A glycine, with no side chain to cover its backbone, sits in a loop beside the helices of this binding site. The target is a helix-turn-helix domain-containing protein from Asticcacaulis, and the binder is a nanobody. All structures and outcomes here are computed rather than measured, so they may be mistaken.

Target sequence: MDVERLIGWNFRRLRMLQNLSQEEMALRLGSVDQAYISQLESGGRNPTGRTIYRLARVLGVNPGELFSLDGAPNDIVGDPDVVETSVSVHGKRKR

Starting nanobody: EVQLVESGGGVVQPGRSLRLSCAASGFSIRIGLMHWVRQAPGKGLEWIGNILSDWNIKYNPSLKSLVTISRDDSTNTLYLQMNSLRAEDTAIYYCARAVYDLTRNTVHLAYWGKGTLVTVSS

Predicted starting complex, target first:
């Protein structure tokens, strides 16, 4: 799982679904420029939880939507074992 | 697999209200951009509106005063409330899910239900 690229992919997806430009998103955030949004969408940023909340607010979605796996490219989601190892403490893990 | 099933259509008198449902499966409705579209007999498709979240809903300006789109995330169901129905609102009503194609950097309505017929007639 490449979490920074997952956040970036979901941000781009949610922005594109609404037909919004990267410049428009930078304007809504107010403290960044279009280059920041471009780097975010390519996975070149590691936003804090506060920044993730603000990103979700300007998109008009819940913060959890930025971590959606639905339709995410396989090279971002990666090996299921990496995801299982990262999140599961109650399930046995794999061999 | 992604499936969309509309219901709630039927014959209704002019001036009445009707609520349509779209039951979604194979994905969470809260993470998708859902649309309502209709097609009157012998006409092209007419976009009604879409919903991305409870606070991010858009409408066709010509229909905005007549329709309300909502969803229930717990039942994975999309709704279309229609008020003050007229004969010209007779149509097949479809729900559809927009998909972003990363490779082409494009958006299209990739998944459609079979539709539900609404007939406004005295």
């Amino acid at each position: 799982m490449d979490v920074e690229r997952l956040i970036g992919w979901n941000f781009r997806r949610l922005r594109m679904l609404q037909n919004l430009s990267q410049e428009e998103m930078a304007l809504r955030l107010g403290s960044v420029d279009q280059a920041y949004i471009s780097q975010l969408e390519s996975g070149g940023r590691n936003p804090t939880g506060r920044t993730i909340y603000r990103l979700a607010r300007v998109l008009g979605v819940n913060p959890g939507e930025l971590f959606s796996l639905d339709g995410a490219p396989n090279d971002i989601v990666g090996d299921p074992d990496v995801v299982e190892t990262s999140v599961s403490v109650h399930g046995k893990r794999k061999r | 697999e992604v499936q969309l099933v509309e219901s709630g259509g039927g014959v209704v008198q002019p001036g009445r209200s009707l609520r349509l449902s779209c039951a979604a499966s194979g994905f969470s409705i809260r993470i998708g951009l859902m649309h309502w579209v209709r097609q009157a007999p012998g006409k092209g498709l007419e976009w009604i509106g879409n919903i991305l979240s409870d606070w991010n809903i858009k409408y066709n300006p010509s229909l905005k005063s007549l329709v309300t789109i909502s969803r229930d995330d717990s039942t994975n169901t999309l709704y279309l409330q229609m008020n003050s129905l007229r004969a010209e609102d007779t149509a097949i009503y479809y729900c559809a899910r927009a998909v972003y194609d990363l490779t082409r950097n494009t958006v299209h309505l990739a998944y459609w239900g079979k539709g539900t017929l609404v007939t406004v007639s005295s």

Numbering runs sequentially along each chain and follows no antibody scheme. At the start, the nanobody's CDR2 loop lies against that glycine, target G60. CDR1 reaches target R13, L17, E65, S68 and D70, while CDR3 covers the helical residues W9, R12, R13, M16 and L17. Each mutant is made from, and compared with, the best design so far, called the parent sequence.

## Mutant 1: positions 55 and 107

What happens when the binder takes W55->I and V107->H? The mutant scores below the parent sequence, which is kept. In the parent, binder W55 hydrogen-bonds to the backbone of target G60 and rests on G60, V61 and N62, while binder V107 lies against target M16 and L17. The mutant cannot be placed reliably on the target, so its contacts offer no explanation.

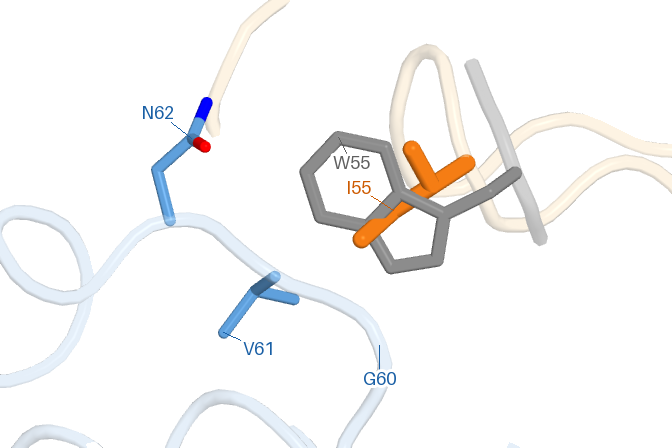
Binder W55->I beside target G60, V61 and N62, with the old side chain in gray, the new one in orange and target residues in blue. Throughout, dashed lines are the polar contacts of just the one model drawn; the text goes by what most predictions agree on, which may be fewer bonds.

## Mutant 2: positions 32 and 55

How does W55->I fare alongside G32->S? This pair ranks higher and becomes the parent sequence. Binder I55 keeps contact with target G60 but gives up the tryptophan's hydrogen bond and its reach to V61 and N62. Position 32 in CDR1 has no consistent target contact before or after, and binder Y100 gains contact with target L17. Neither change can be credited alone, though the result hints that histidine at 107 is the liability in mutant 1.

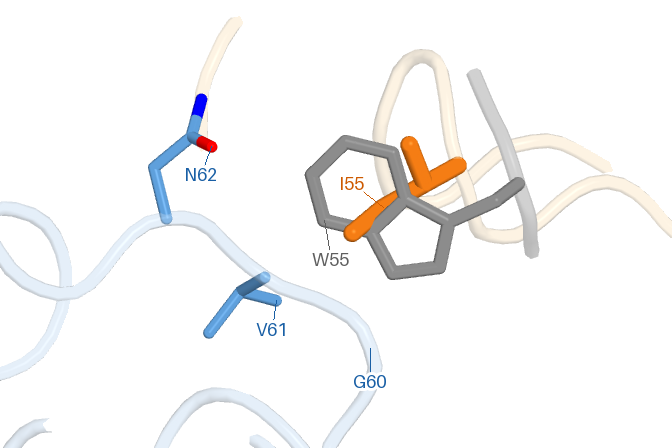
Binder W55->I with target G60, V61 and N62.

## Mutant 3: positions 55 and 56

What do I55->M and N56->L do in CDR2? Together they are predicted to be deleterious. Binder M55 only grazes target G60. Binder L56 still touches G60 but cannot make the asparagine's hydrogen bonds to target Q18 and the L59 backbone. Binder L52 also loses target V61, and binder Y100 loses target L17. Either the looser fit or the missing bonds could be responsible.

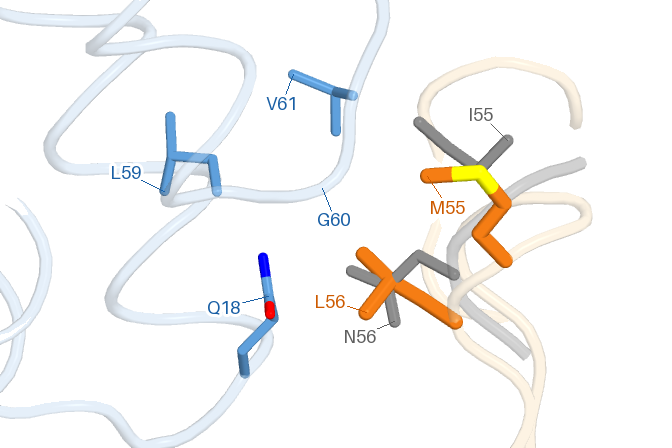
Binder N56->L and I55->M with target Q18, L59, G60 and V61.

## Mutant 4: position 55

How does I55->S fare alone? It ranks far lower than the parent sequence. Binder I55 sits against target G60, and the serine mutant has no dependable bound structure. Because glycine leaves room for a neighbor to approach its backbone, a plausible reading is that isoleucine covers this surface in a way that small, polar serine cannot.

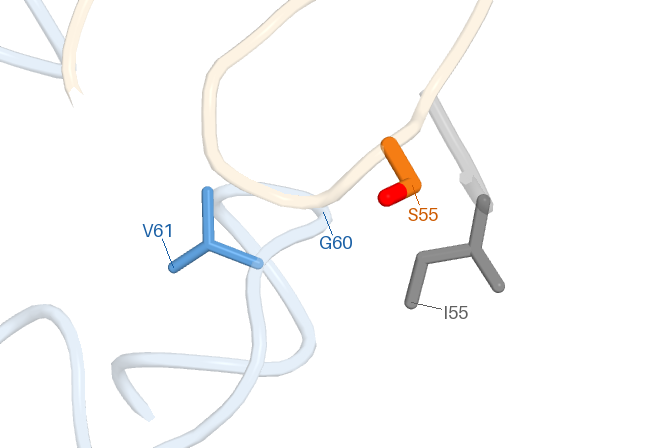
Binder I55->S, laid onto the earlier design's pose, with target G60 and V61.

## Mutant 5: positions 30 and 55

What if R30->F accompanies I55->S? The mutant is predicted to bind far worse, and its position on the target is uncertain. Binder R30 in CDR1 forms a salt bridge with target E65, which uncharged phenylalanine cannot reproduce. Since I55->S is very costly by itself, however, the pair says little about the value of that bridge.

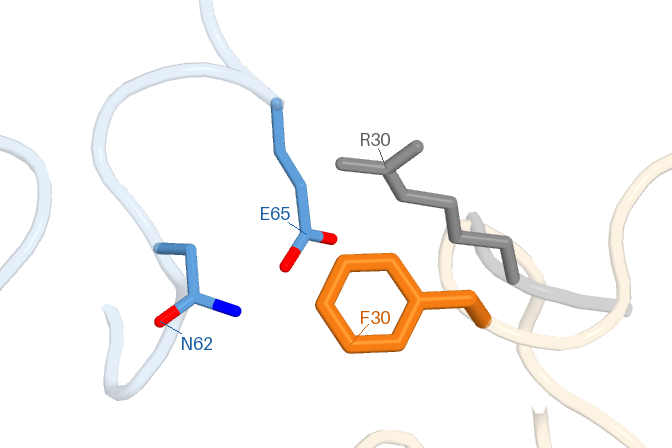
Binder R30->F with target N62 and E65.

## Mutant 6: positions 33 and 54

Where do L33->F and D54->N leave the design? It scores far below the parent sequence. Binder L33 in CDR1 rests on target L17, whereas binder D54 in CDR2 has no lasting contact. The larger ring may crowd the target leucine, but with paired changes and no trustworthy model of the complex, this remains a guess.

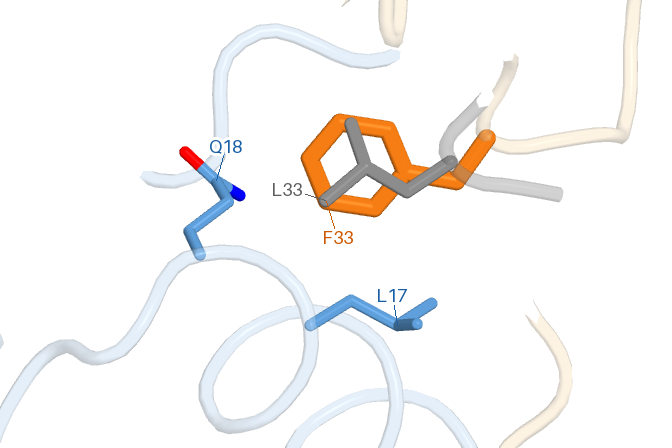
Binder L33->F with target L17 and Q18.

## Mutant 7: positions 102 and 105

What follows from L102->A and N105->D in CDR3? The pair is predicted to be beneficial, and both changes are carried forward. Binder L102 leans on target W9, which the shorter alanine hardly reaches. At binder position 105, a hydrogen bond to target R12 becomes a salt bridge. Aspartate has nearly the shape of asparagine and adds a charge opposite to arginine's, making it a plausible source of the gain, although neither change is tested alone.

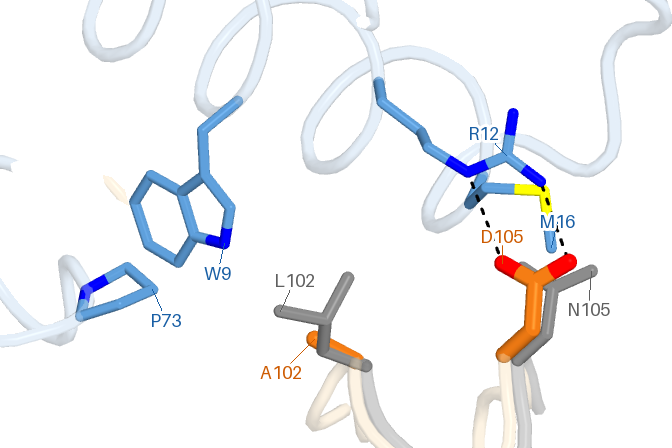
Binder N105->D and L102->A with target W9, R12, M16 and P73.

## Mutant 8: positions 56 and 105

How does the binder respond to N56->I and D105->L? It ranks far lower. Binder I56 touches target Q18 and G60 without the hydrogen bonds to Q18 and L59. Binder L105 only brushes target R12 and M16, so the salt bridge is gone. Binder Y100 also loses its hydrogen bond to R12, and binder L52 its contact with target V61, though binder I31 now meets target E65. Hydrocarbon side chains seem to be poor substitutes where the target offers polar partners.

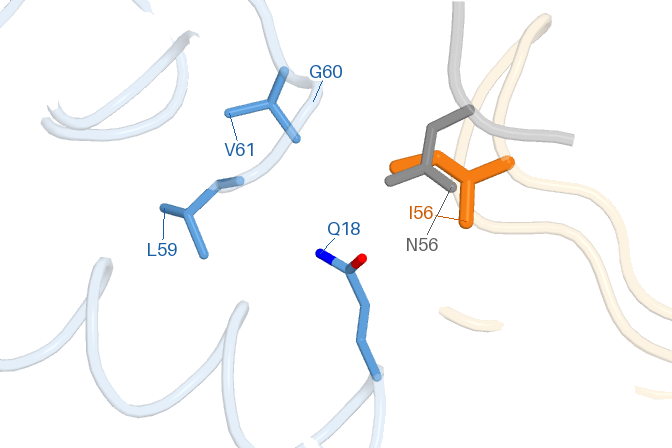
Binder N56->I with target Q18, L59, G60 and V61.

## Mutant 9: positions 33 and 56

What is the effect of L33->I with N56->T? This mutant is predicted to bind far worse, and no reliable bound arrangement emerges. Both new side chains branch close to the backbone. That shape might disturb the fit of binder position 33 on target L17, or the hydrogen bonds from position 56 to target Q18 and L59, but the effects cannot be separated.

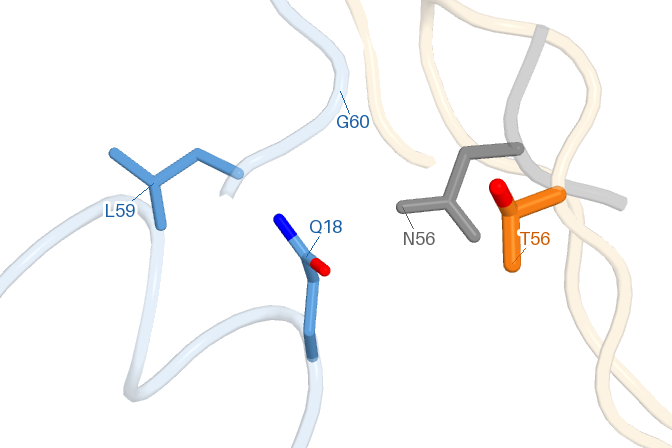
Binder N56->T with target Q18, L59 and G60.

## Mutant 10: position 107

How does V107->M compare with the parent sequence? It scores below it. Binder V107 in CDR3 touches both M16 and L17 on the target helix, while methionine retains only L17. Both side chains are hydrophobic, so the difference probably lies in shape, with compact valine fitting this patch more closely than a long, flexible chain.

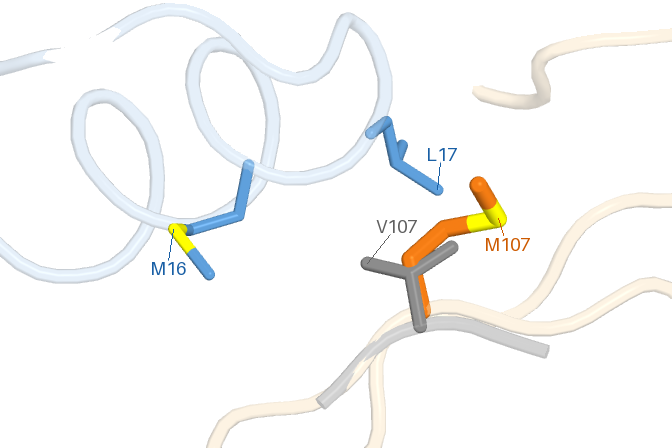
Binder V107->M with target M16 and L17.

## Mutant 11: positions 56 and 100

What comes of N56->D and Y100->F? They are predicted to be strongly deleterious, and the complex cannot be modelled with confidence. Binder Y100 in CDR3 spans target R12, R13, M16 and L17 and hydrogen-bonds to R12. Phenylalanine keeps the ring but lacks the hydroxyl. Aspartate at binder position 56 removes a hydrogen-bond donor near target Q18 and L59 and adds a charge. Either change could account for the drop.

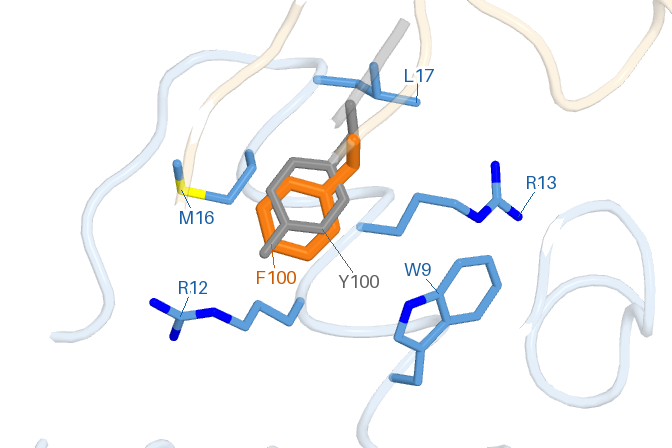
Binder Y100->F with target W9, R12, R13, M16 and L17.

## Mutant 12: position 31

What does I31->S do in CDR1? It ranks higher and joins the parent sequence. Binder S31 preserves the backbone hydrogen bond to target R13 and the contact with D70, and adds hydrogen bonds to target E65 and S68. These surroundings are polar, so a hydroxyl probably makes use of partners that isoleucine leaves unsatisfied.

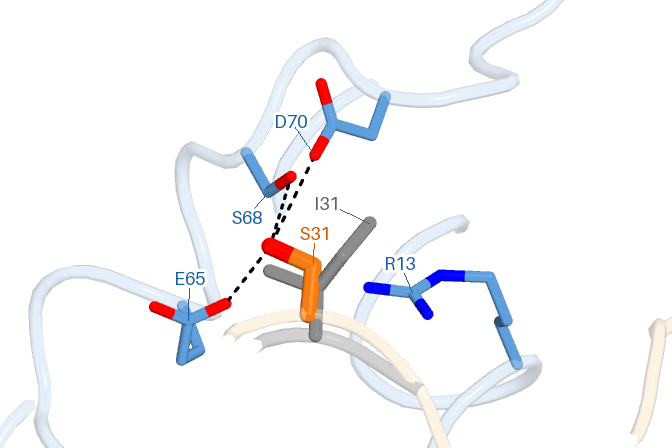
Binder I31->S with target R13, E65, S68 and D70.

## Mutant 13: position 55

How does I55->S behave in this parent sequence? It scores far below the parent, as in mutant 4. Binder S55 scarcely meets target G60, binder S31 loses target D70, and binder Y100 loses target L17. A salt bridge appears between binder R97 and target D70 but evidently does not compensate. The distant losses suggest that I55 helps seat the whole nanobody.

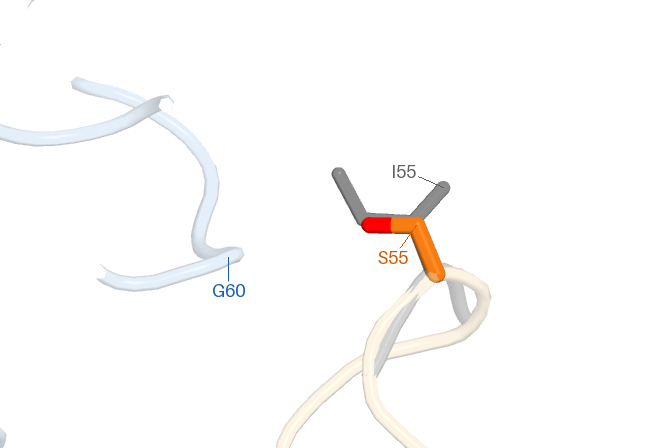
Binder I55->S with target G60.

## Mutant 14: position 31

Where does S31->H rank? It is predicted to be roughly neutral, and serine stays. Binder H31 keeps the backbone hydrogen bond to target R13, the hydrogen bond to E65 and the contact with D70. It loses the bond to target S68 but presses against E65 and S68, so added packing may offset the loss.

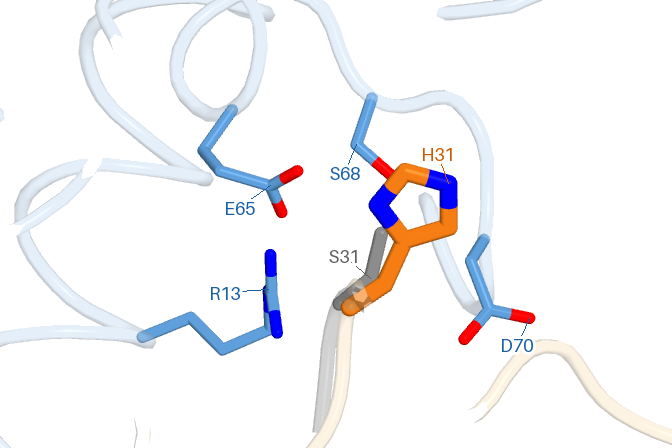
Binder S31->H with target R13, E65, S68 and D70.

## Mutant 15: positions 33 and 55

What happens with L33->Y and I55->S together? The mutant ranks far lower and has no well-defined placement on the target. The changes replace the binder side chains that rest on target L17 and G60, respectively. Serine at 55 is enough to cause a large drop, so the tyrosine's own effect is unknown.

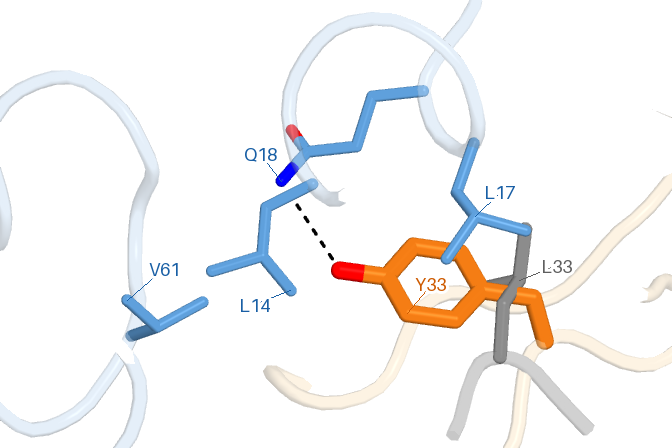
Binder L33->Y with target L14, L17, Q18 and V61.

## Mutant 16: position 56

What does N56->S do alone? The mutant is predicted to bind worse, so asparagine stays. Binder S56 still touches target G60, but the hydrogen bonds to Q18 and the L59 backbone disappear, as does the contact between binder S31 and target D70. Serine is polar but probably too short to bridge the asparagine's partners.

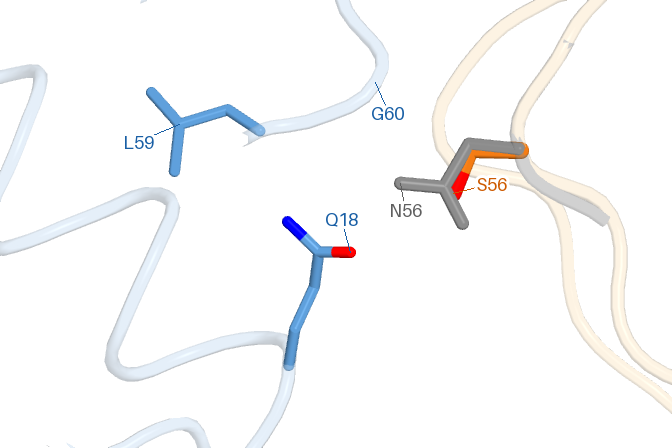
Binder N56->S with target Q18, L59 and G60.

## What the predictions favor

The best design is mutant 12, which carries I31->S, G32->S, W55->I, L102->A and N105->D. It ranks far higher than the start, and its interface is predicted with confidence.

Final nanobody: EVQLVESGGGVVQPGRSLRLSCAASGFSIRSSLMHWVRQAPGKGLEWIGNILSDINIKYNPSLKSLVTISRDDSTNTLYLQMNSLRAEDTAIYYCARAVYDATRDTVHLAYWGKGTLVTVSS

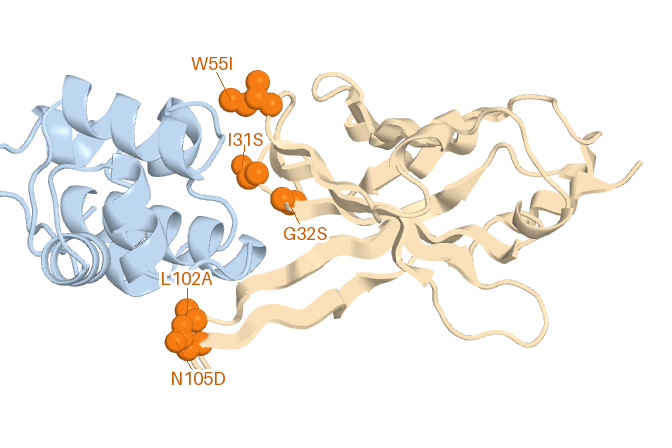
The whole final complex, with the target in pale blue, the binder in pale orange and the side chains that differ from the start as orange spheres.

Around target G60, the predictions favor isoleucine at binder position 55 and asparagine at 56, whose amide links target Q18 to the L59 backbone. Serine is costly at either position, especially 55, and every mutant that replaces N56 ranks lower. Binder L52 and S53 complete this patch but are never varied.

Over target M16 and L17, they favor modest hydrophobic side chains, binder L33 and V107, alongside the ring of Y100. Target R12 is met by a hydrogen bond from binder Y100 and the negative charge of D105. The evidence for positions 33, 100 and 105 comes only from paired changes. Near target E65 and S68, a hydrogen-bonding serine or histidine suits binder position 31, while binder R30 supplies a salt bridge to E65.

Overall, the predictions favor compact hydrophobic contacts and polar groups with the reach and charge to meet their partners. They argue against a small polar residue at binder position 55, methionine at 107 and, more tentatively, aromatic rings at 33 or hydrocarbon side chains at 56 and 105.